# Designing an antibody against an HPt domain-containing protein

The target was an HPt domain-containing protein from Thalassotalea.

Target sequence: MEHLNTQIISEYTKALGKDVFLQTIDLYEQQAATYFTHLAEAVAKADYHAWQQHCHIMKSAAGNVGLNSLHQLLGSVEYSKDDFSQLNNELLKMRELHQLSLVELKKWLA

Starting antibody Fv: VH: EVQLVESGGGLVQPGGSLRLSCAASGFNIAIFAMHWVRQSPGKGLEWVARIGRGPSDTRYADSVKGRFTISADTSKNTAYLQMNSLRAEDTAIYYCSRAMFLDMGIIEYWGQGTLVTVSS VL: DIQMTQSPILLSASVGDRVTITCRASQDIDGDLAWYQQRTNGSPRLLIYSDGLPYSGVPSRFSGSRSGTDFTLTISSLQPEDIADYYCQQYDSDPVTFGAGTKVEIK

Backbone model:
């Protein structure tokens, strides 16, 4: 599982059970859609502070559910000074990595 | 709708014990971190304890460590604070609270509070 | 523990005034700051998190900002219902800690 912290996920599922962890992932997915919307708005408005705020929040949420690669990507661009054309490219990478990571996670839990 | 209802406060002598309850509705308590935060005129708002997303993921303020125990019963959707060896300085309104999902430190919902008075 | 130094302790202003409450962290807290409102006989209510993101349903006159370890809550046009105590809180590291509070009243 290339994009996952499987040790944290195993500890989490051991503590909560798979059914409760799956409910936790459903909540994460719902909230992530909001974070991506806000990141897209930050890019559209050229707002570095809003970009940093939402990267920081999403990084925390991703880390909490074991999405290691997404957590790293968010951390790497949170304080970026790149122009917003480049930050938009990073946002596209985040969306792709998010989807791939959730597919891996659901396969790992099956 | 999210609701948190505390109960179990009251007047108790120093050295005594109380158990606070926090009945949660509108969400599954197992998914969110829960806190107890107390408020007194001399100390203001003071974090007391947190239970994370499992029965062993607990944290305590140094002032209550060893005397207080936070727990949860997921079948009753209820959190608890067992308070032992109570001291006068534990006198406060005790709030049950639920953390925001994204960060366990952000307190999203607060109960109405229950008063604990420790006095001879 | 991270100390949160909040000022002023008491703020008196007229309806419509712009009011500002400040909170200083004793060390870098990386924007992990929340603001709470507590009306008389009420429980605290989340207003702002992540130094400036408004919580759902919070009126737009409330805003937060950051300069280093200095954080500011601004009410752009004070309303009568804004009479309350206001608290900052850091959540960067355990234990989470609160400022001592600011009482806002109408002259």
């Amino acid at each position: 599982m290339e994009h996952l912290n499987t040790q944290i996920i195993s500890e989490y599922t051991k503590a909560l059970g798979k059914d409760v962890f799956l409910q936790t992932i459903d909540l994460y997915e719902q909230q992530a859609a909001t974070y991506f919307t806000h990141l897209a708005e930050a890019v559209a408005k050229a707002d570095y502070h809003a970009w940093q705020q939402h990267c920081h929040i999403m990084k925390s949420a991703a880390g909490n559910v074991g999405l290691n690669s997404l957590h790293q990507l968010l951390g790497s661009v949170e304080y970026s000074k790149d122009d917003f054309s480049q930050l938009n490219n990073e946002l596209l990478k985040m969306r792709e990595l998010h989807q791939l990571s959730l597919v891996e996670l659901k396969k790992w839990l099956a | 709708e999210v609701q948190l209802v505390e109960s179990g406060g009251g007047l108790v002598q120093p050295g005594g014990s109380l158990r606070l309850s926090c009945a949660a509705s509108g969400f599954n308590i197992a998914i969110f971190a829960m806190h107890w935060v107390r408020q007194s005129p001399g100390k203001g708002l003071e974090w007391v304890a947190r239970i994370g997303r499992g029965p062993s993921d607990t944290r305590y303020a140094d002032s209550v460590k060893g005397r207080f125990t936070i727990s949860a019963d997921t079948s009753k959707n209820t959190a608890y604070l067992q308070m032992n060896s109570l001291r006068a300085e534990d006198t406060a309104i005790y709030y049950c609270s639920r953390a925001m999902f994204l960060d366990m430190g952000i307190i999203e919902y607060w109960g109405q509070g229950t008063l604990v008075t420790v006095s001879s | 523990d991270i100390q949160m130094t909040q000022s002023p302790i008491l703020l008196s202003a007229s309806v419509g005034d712009r009011v500002t409450i400040t909170c200083r962290a004793s060390q870098d807290i990386d924007g992990d700051l929340a603001w709470y409102q507590q009306r008389t006989n009420g429980s605290p209510r989340l207003l702002i998190y992540s130094d400036g993101l408004p919580y759902s349903g919070v009126p737009s006159r409330f805003s937060g900002s950051r300069s280093g370890t200095d954080f500011t809550l601004t009410i752009s046009s004070l309303q009568p219902e804004d009479i309350a105590d206001y608290y900052c809180q850091q959540y960067d590291s355990d234990p989470v800690t609160f400022g001592a509070g600011t009482k806002v009243e109408i002259k």

All structures and binding effects described here were predicted by computation, and none was measured.

## The light chain near His56 and Tyr79

We began with L:Asp30Ser, in CDR-L1, and predicted binding was about the same. (H: and L: mark the antibody's heavy and light chains, target residues have no prefix, and each chain is numbered sequentially.) The aspartate had hydrogen-bonded to Tyr79, but it also sat near the negative charge of Glu78. Serine only grazed His56 and Tyr79, so losing a bond and relieving a repulsion may have cancelled out. The parent sequence, meaning the best design so far, stayed as it was.

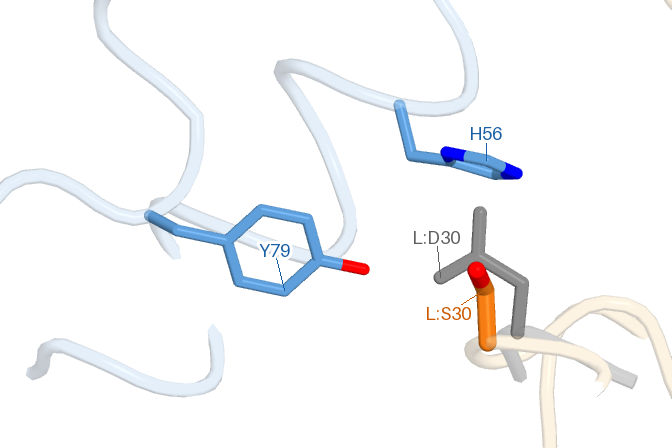
L:Asp30Ser beside His56 and Tyr79, with the old side chain in gray, the new one in orange and target residues in blue. The close-ups each come from a single predicted structure, whose polar contacts are dashed; the text counts only contacts that most of the models share.

Two positions along, L:Asp32Gly was predicted to weaken binding. This aspartate had both rested against His56 and hydrogen-bonded to it, and with glycine the antibody could no longer be placed reliably on the target. A carboxylate is a good partner for a histidine ring, so the mutation probably removed an anchor. The aspartate stayed.

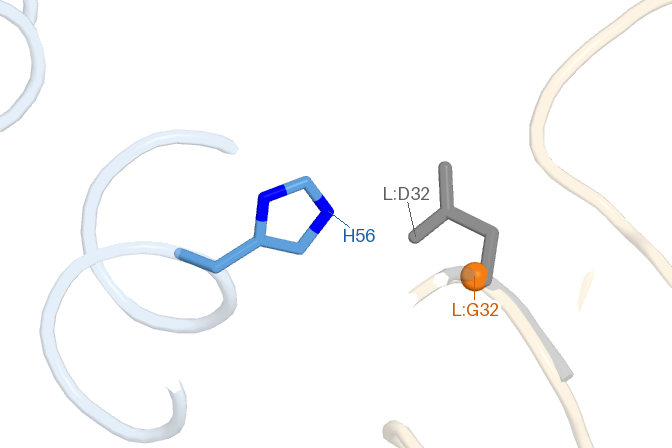
L:Asp32Gly, shown with target His56.

## CDR-H1 and CDR-L3

On the heavy chain, H:Asn28Asp was expected to leave affinity much as it was. In CDR-H1, asparagine and aspartate alike only brushed Gln23, which gave the new charge little to act on. A hydrogen bond appeared elsewhere, between H:Asp103 and Ser60, but the variant was not kept.

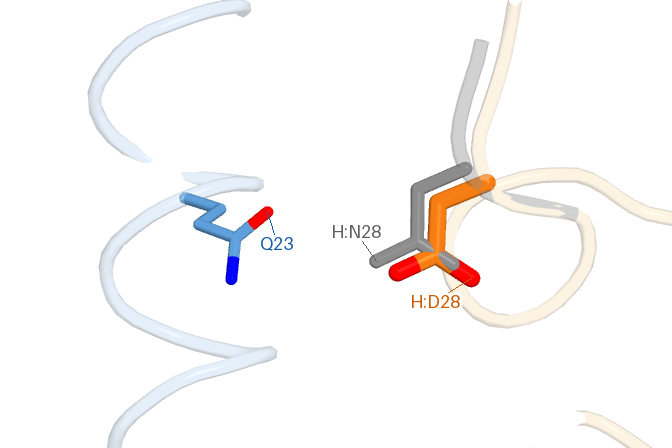
H:Asn28Asp, shown with target Gln23.

Next came a charge reversal in CDR-L3, L:Asp92Lys, which made no clear difference to predicted binding. Neither side chain held a lasting contact with the target, which probably explains the tolerance. H:Leu102 picked up packing on Gln31 and H:Asp103 again bonded to Ser60, yet the parent sequence stood.

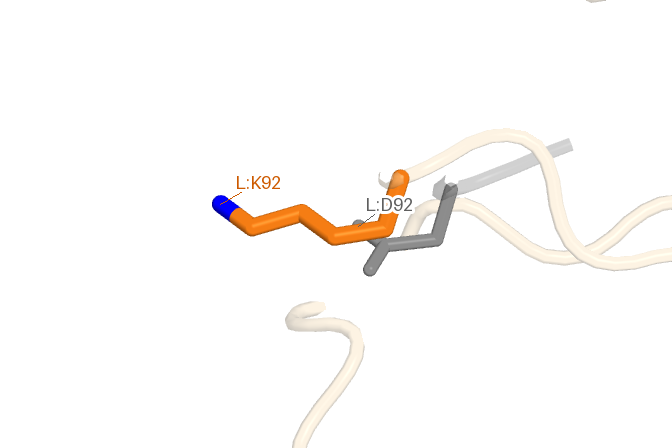
L:Asp92Lys, with no target residue near enough to be drawn.

With H:Phe32Tyr, predicted binding was again essentially unchanged. Either aromatic ring lay against Leu27, and the added hydroxyl apparently offered nothing to that nonpolar side chain. Phenylalanine remained.

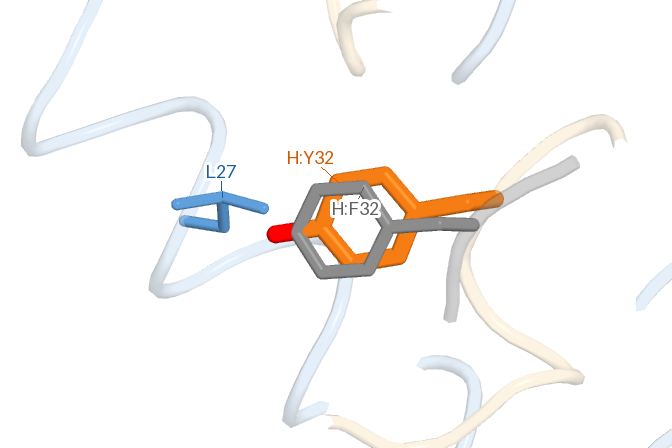
H:Phe32Tyr, shown with target Leu27.

## Back to CDR-L1

The combination H:Asn28Leu + L:Asp30Tyr + L:Asp32Tyr was expected to reduce affinity and was dropped. The parent sequence had a light touch on Gln23 and hydrogen bonds to Tyr79 and His56 at these positions, whereas the variant gave no trustworthy arrangement to inspect. Given the earlier glycine result, we might suspect the loss of L:Asp32, but the three mutations could not be separated.

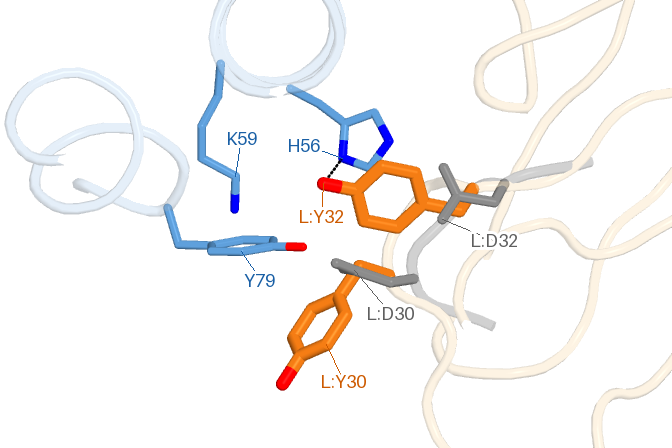
L:Asp30Tyr + L:Asp32Tyr, shown with target His56, Lys59 and Tyr79.

What about an aromatic ring at the first of those light-chain positions alone? L:Asp30Phe left predicted binding about level. It gave up the hydrogen bond to Tyr79 along with the like charge near Glu78, and the ring merely skimmed the tyrosine. It was not carried forward.

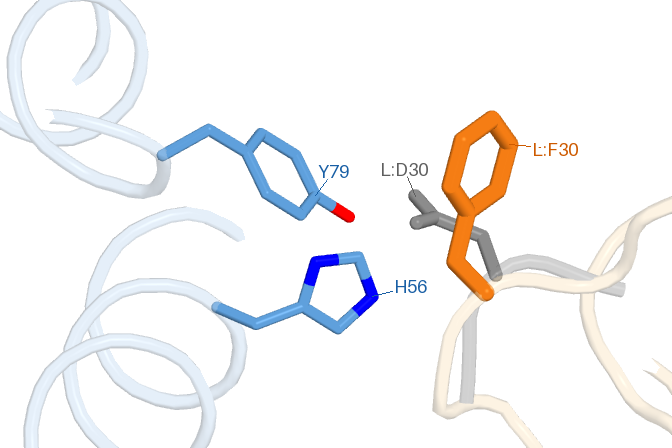
L:Asp30Phe, shown with target His56 and Tyr79.

The smaller, branched substitution L:Asp30Val was also predicted to have little effect, and was set aside. Valine packed against Tyr79 in place of the hydrogen bond. Serine, phenylalanine and valine had now all matched aspartate, suggesting that this position made few chemical demands.

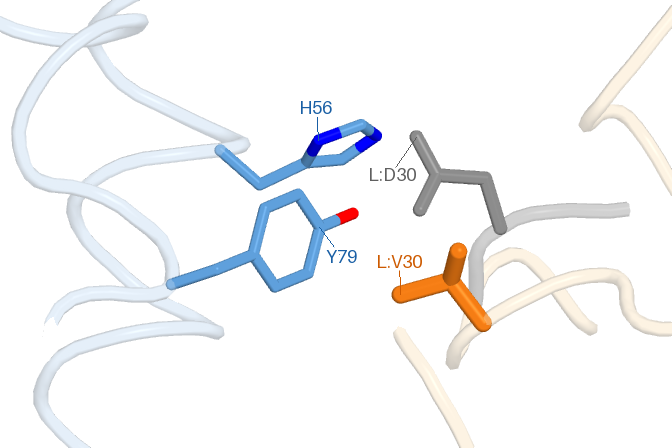
L:Asp30Val, shown with target His56 and Tyr79.

## The helix around Leu27

For H:Ile31Tyr + H:Phe32Leu + L:Ser50Arg, predicted binding was far weaker, and the parent sequence stayed. Before the change, H:Ile31 had lightly touched Val20, Gln23, Thr24 and Leu27, H:Phe32 had leaned on Leu27, and L:Ser50 had made a backbone hydrogen bond to Gln53. Afterwards, no dependable binding mode emerged. A long, charged arginine may have crowded CDR-L2, or Leu27 may have needed its aromatic neighbor, but neither idea was tested alone.

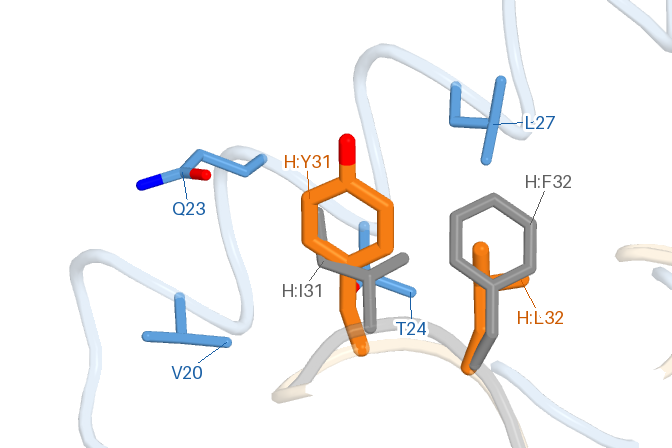
H:Ile31Tyr + H:Phe32Leu, laid onto the earlier design's pose, with target Val20, Gln23, Thr24 and Leu27.

In CDR-H3, H:Phe101Asp was predicted to weaken binding and was discarded. The phenyl ring had nestled among Thr24, Leu27, Tyr28 and Gln31, and with aspartate the antibody's placement became uncertain. Burying a carboxylate against uncharged residues means stripping away its water with little compensation, a plausible reason for the loss.

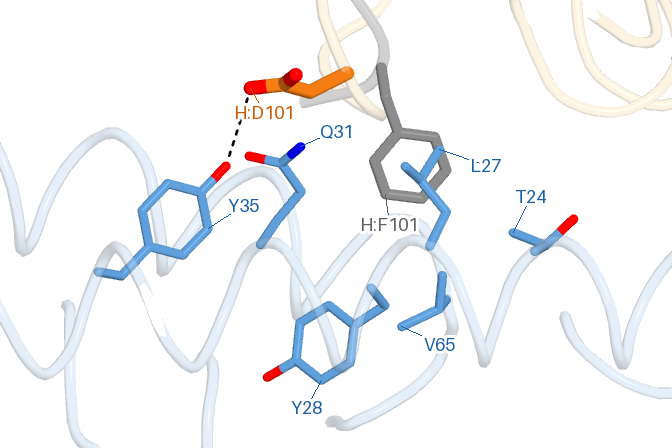
H:Phe101Asp, shown with target Thr24, Leu27, Tyr28 and Gln31.

That position changed again in H:Ile31Tyr + H:Phe101Ser + L:Ser50Thr, and expected affinity was about the same as for the parent sequence. The serine scarcely reached Leu27. However, H:Tyr31 packed against Val20 and Gln23 and hydrogen-bonded to the latter, while L:Thr50 traded the bond to Gln53 for packing on His56 and Ile57. H:Phe32 left Leu27, and H:Leu102 shifted from Tyr35 and Ile57 to Tyr28, Gln31 and Ala61, partly covering the ring's old site. These contacts may have made up for the missing ring. The variant was not kept.

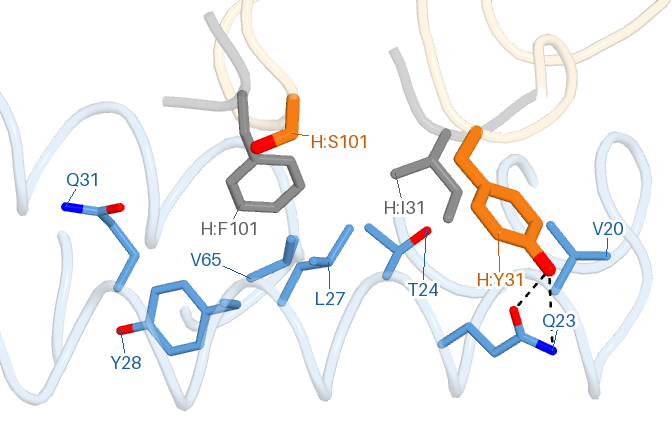
H:Ile31Tyr + H:Phe101Ser, shown with target Val20, Gln23, Thr24, Leu27, Tyr28 and Gln31.

## The surface around Ile57 and Gln53

L:Tyr49Trp, in the framework just before CDR-L2, was expected to enhance affinity greatly. Tyrosine had only just reached Ile57, whereas tryptophan packed against both Ile57 and Tyr35. The larger ring system probably filled space beside this hydrophobic patch. Elsewhere, H:Leu102 gained packing on Gln31, and L:Asp30 on His56. This variant became the parent sequence.

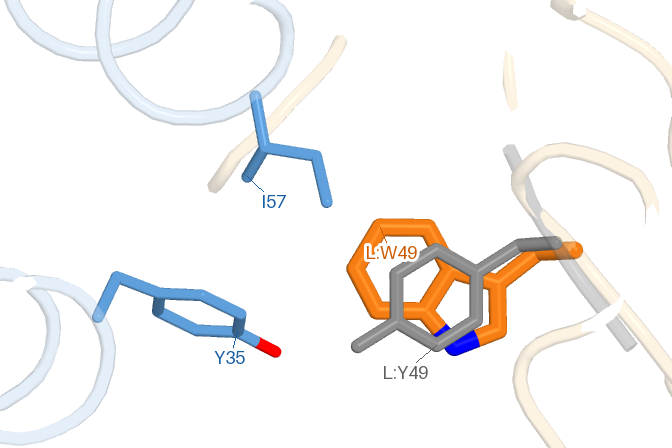
L:Tyr49Trp, shown with target Tyr35 and Ile57.

On that background, H:Ala30Phe + L:Gly52Leu + L:Leu53Lys made predicted binding much weaker and was rejected. The phenylalanine lay against Leu16, as alanine had, and L:Leu52 reached His49 where glycine had grazed Gln53. L:Lys53 exchanged packing on Gln53 for a hydrogen bond to His38 and contact with Ile57. L:Asp30 lost its packing on His56, but other contacts formed, including hydrogen bonds to Asn64 and Gln53. The contacts did not explain so large a loss.

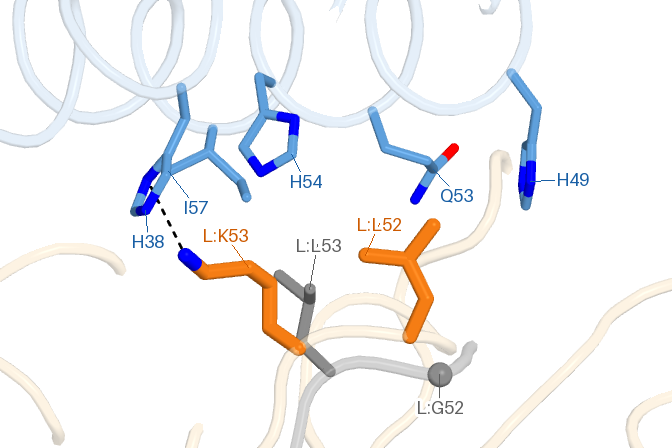
L:Gly52Leu + L:Leu53Lys, shown with target His38, His49, Gln53, His54 and Ile57.

Then H:Leu102Ala + L:Trp49Tyr + L:Gly52Ser was predicted to strengthen binding. Notice what it gave up: the leucine's packing on Gln31, Tyr35 and Ile57, and the tryptophan's hold on that patch, since the restored tyrosine hardly met Ile57. L:Asp30 also came off His56.

In return, H:Ala102 kept the backbone hydrogen bond to Ser60 and added one to Asn64, and L:Ser52 hydrogen-bonded to Gln53, which glycine had only brushed. H:Ile31 settled onto Gln23 and Thr24, and H:Phe101 onto Gln31. Smaller side chains may have let the loops seat more closely, although no single mutation could take the credit. All three entered the parent sequence.

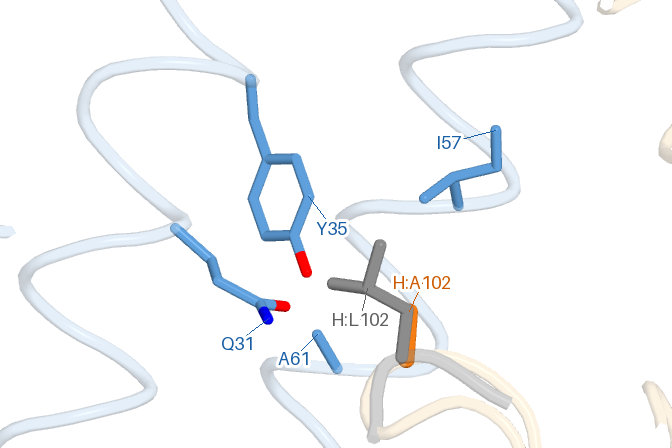
H:Leu102Ala, shown with target Gln31, Tyr35, Ile57 and Ala61.

## The light-chain loops along Gln52 to His56

With L:Gly31Ile, predicted binding was stronger. Glycine had made no persistent contact, while isoleucine lay across Gln52, Gln53 and His56. Even polar residues offer methylene groups and ring faces for packing, and the branched side chain seemed to exploit them. Next door, L:Asp30 gained a hydrogen bond to Gln52 and packing on Tyr79, and was no longer close to Glu78. L:Tyr49 also closed onto Ile57. The mutation was carried forward.

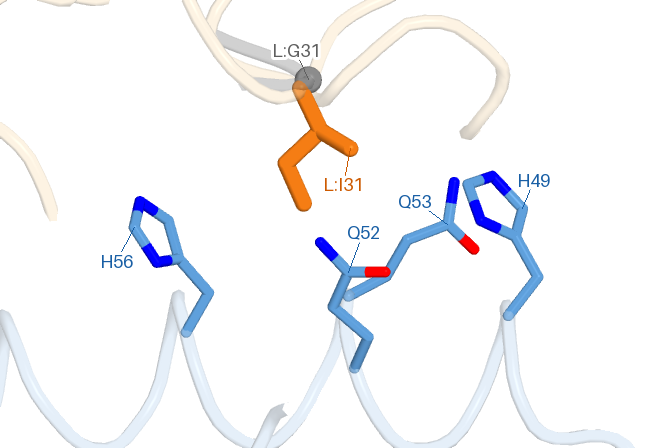
L:Gly31Ile, shown with target His49, Gln52, Gln53 and His56.

L:Asp30Trp + L:Asp51Tyr + L:Leu53His was expected to reduce affinity sharply, and was not adopted. Tryptophan covered Gln52, His56 and Tyr79 and bonded to Glu78, but lacked the aspartate's hydrogen bonds to Gln52 and Tyr79. L:Tyr51 kept a bond to His49 and lost the one to Gln53. L:His53 only skirted His38, Gln53 and His54, where leucine had packed against the last two. Contacts also vanished between H:Asn28 and Gln23, L:Ile31 and Gln52, and L:Tyr49 and Ile57, though H:Ala102 now met Ile57. Together, the rings may have disturbed a closely fitted polar network.

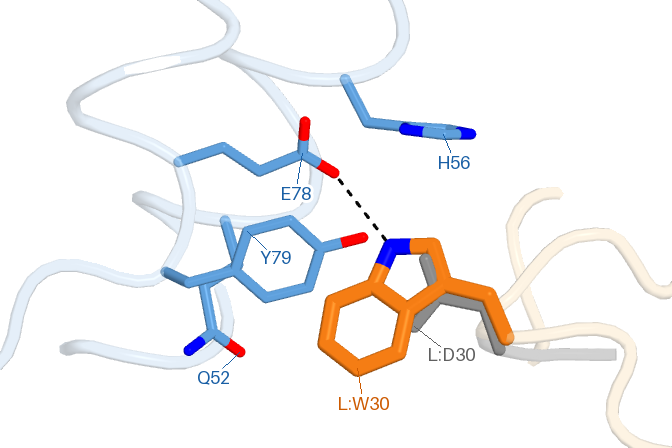
L:Asp30Trp, shown with target Gln52, His56, Glu78 and Tyr79.

## The heavy chain between Gln23 and Asn64

For H:Asn28Ser + H:Ile31Met + H:Phe101Tyr, predicted binding hardly moved. Serine lost the hydrogen bond that asparagine by now made to Gln23, and methionine kept contact with Gln23 while swapping Thr24 for Leu27. H:Tyr101 retained Leu27, Tyr28 and the backbone bond to Asn64, moved its other packing from Thr24 and Gln31 to Ala61 and Asn64, and bonded to the backbone of Ala61. H:Arg53 gained contact with Asn64, and H:Ala102 with Ile57. Gains and losses apparently balanced, and the parent sequence was retained.

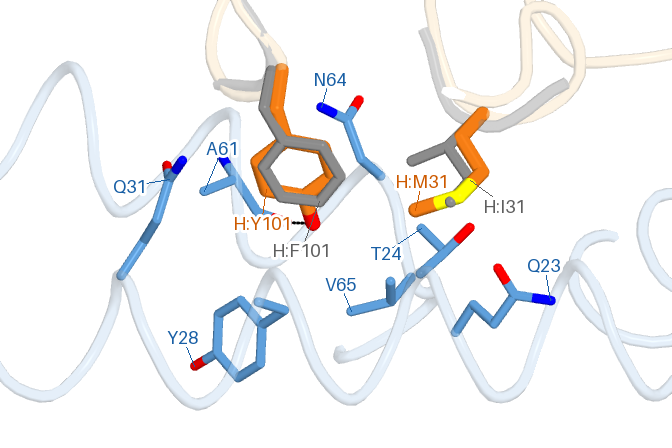
H:Ile31Met + H:Phe101Tyr, shown with target Gln23, Thr24, Tyr28, Gln31, Ala61 and Asn64.

## The whole interface

The best design overall differed from the start by H:Leu102Ala + L:Gly31Ile + L:Gly52Ser. Its predicted binding was far stronger than that of the starting antibody, and its interface was modelled with confidence.

Final sequence: VH: EVQLVESGGGLVQPGGSLRLSCAASGFNIAIFAMHWVRQSPGKGLEWVARIGRGPSDTRYADSVKGRFTISADTSKNTAYLQMNSLRAEDTAIYYCSRAMFADMGIIEYWGQGTLVTVSS VL: DIQMTQSPILLSASVGDRVTITCRASQDIDIDLAWYQQRTNGSPRLLIYSDSLPYSGVPSRFSGSRSGTDFTLTISSLQPEDIADYYCQQYDSDPVTFGAGTKVEIK

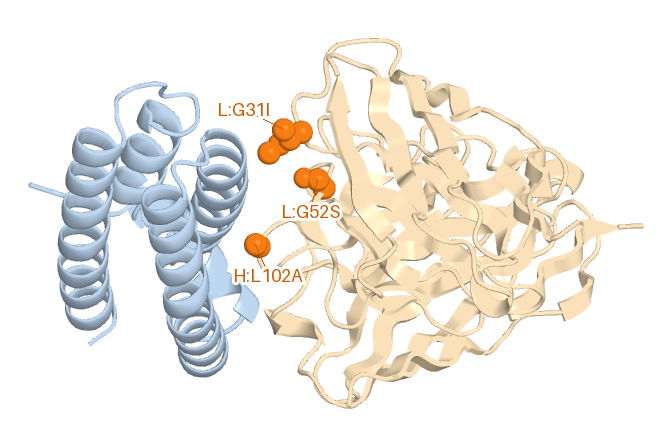
The final complex, with the target in pale blue, the antibody in pale orange and side chains that differ from the start as orange spheres.

So what did this target want from a binder? On the heavy chain, the predictions favored nonpolar and aromatic packing from H:Ile31, H:Phe32 and H:Phe101 along the helix around Leu27. They also favored backbone hydrogen bonds from CDR-H3 to Ser60 and Asn64, for which a small residue, H:Ala102, sufficed in combination with its accompanying mutations.

On the light chain, they favored L:Asp32 as a partner for His56, the branched L:Ile31 beside it, and small polar residues from L:Ser50 to L:Ser52 bonding to Gln53 and His49, flanked by L:Leu53. An aromatic residue suited Ile57: L:Trp49 gave a large predicted gain on its own, although the best design used tyrosine. L:Asp30, L:Asp92 and H:Asn28 tolerated the single mutations tried, without benefit.

The predictions argued against removing L:Asp32, placing a negative charge at H:Phe101, or introducing several bulky residues together in and around the light-chain loops, even when those residues made new contacts.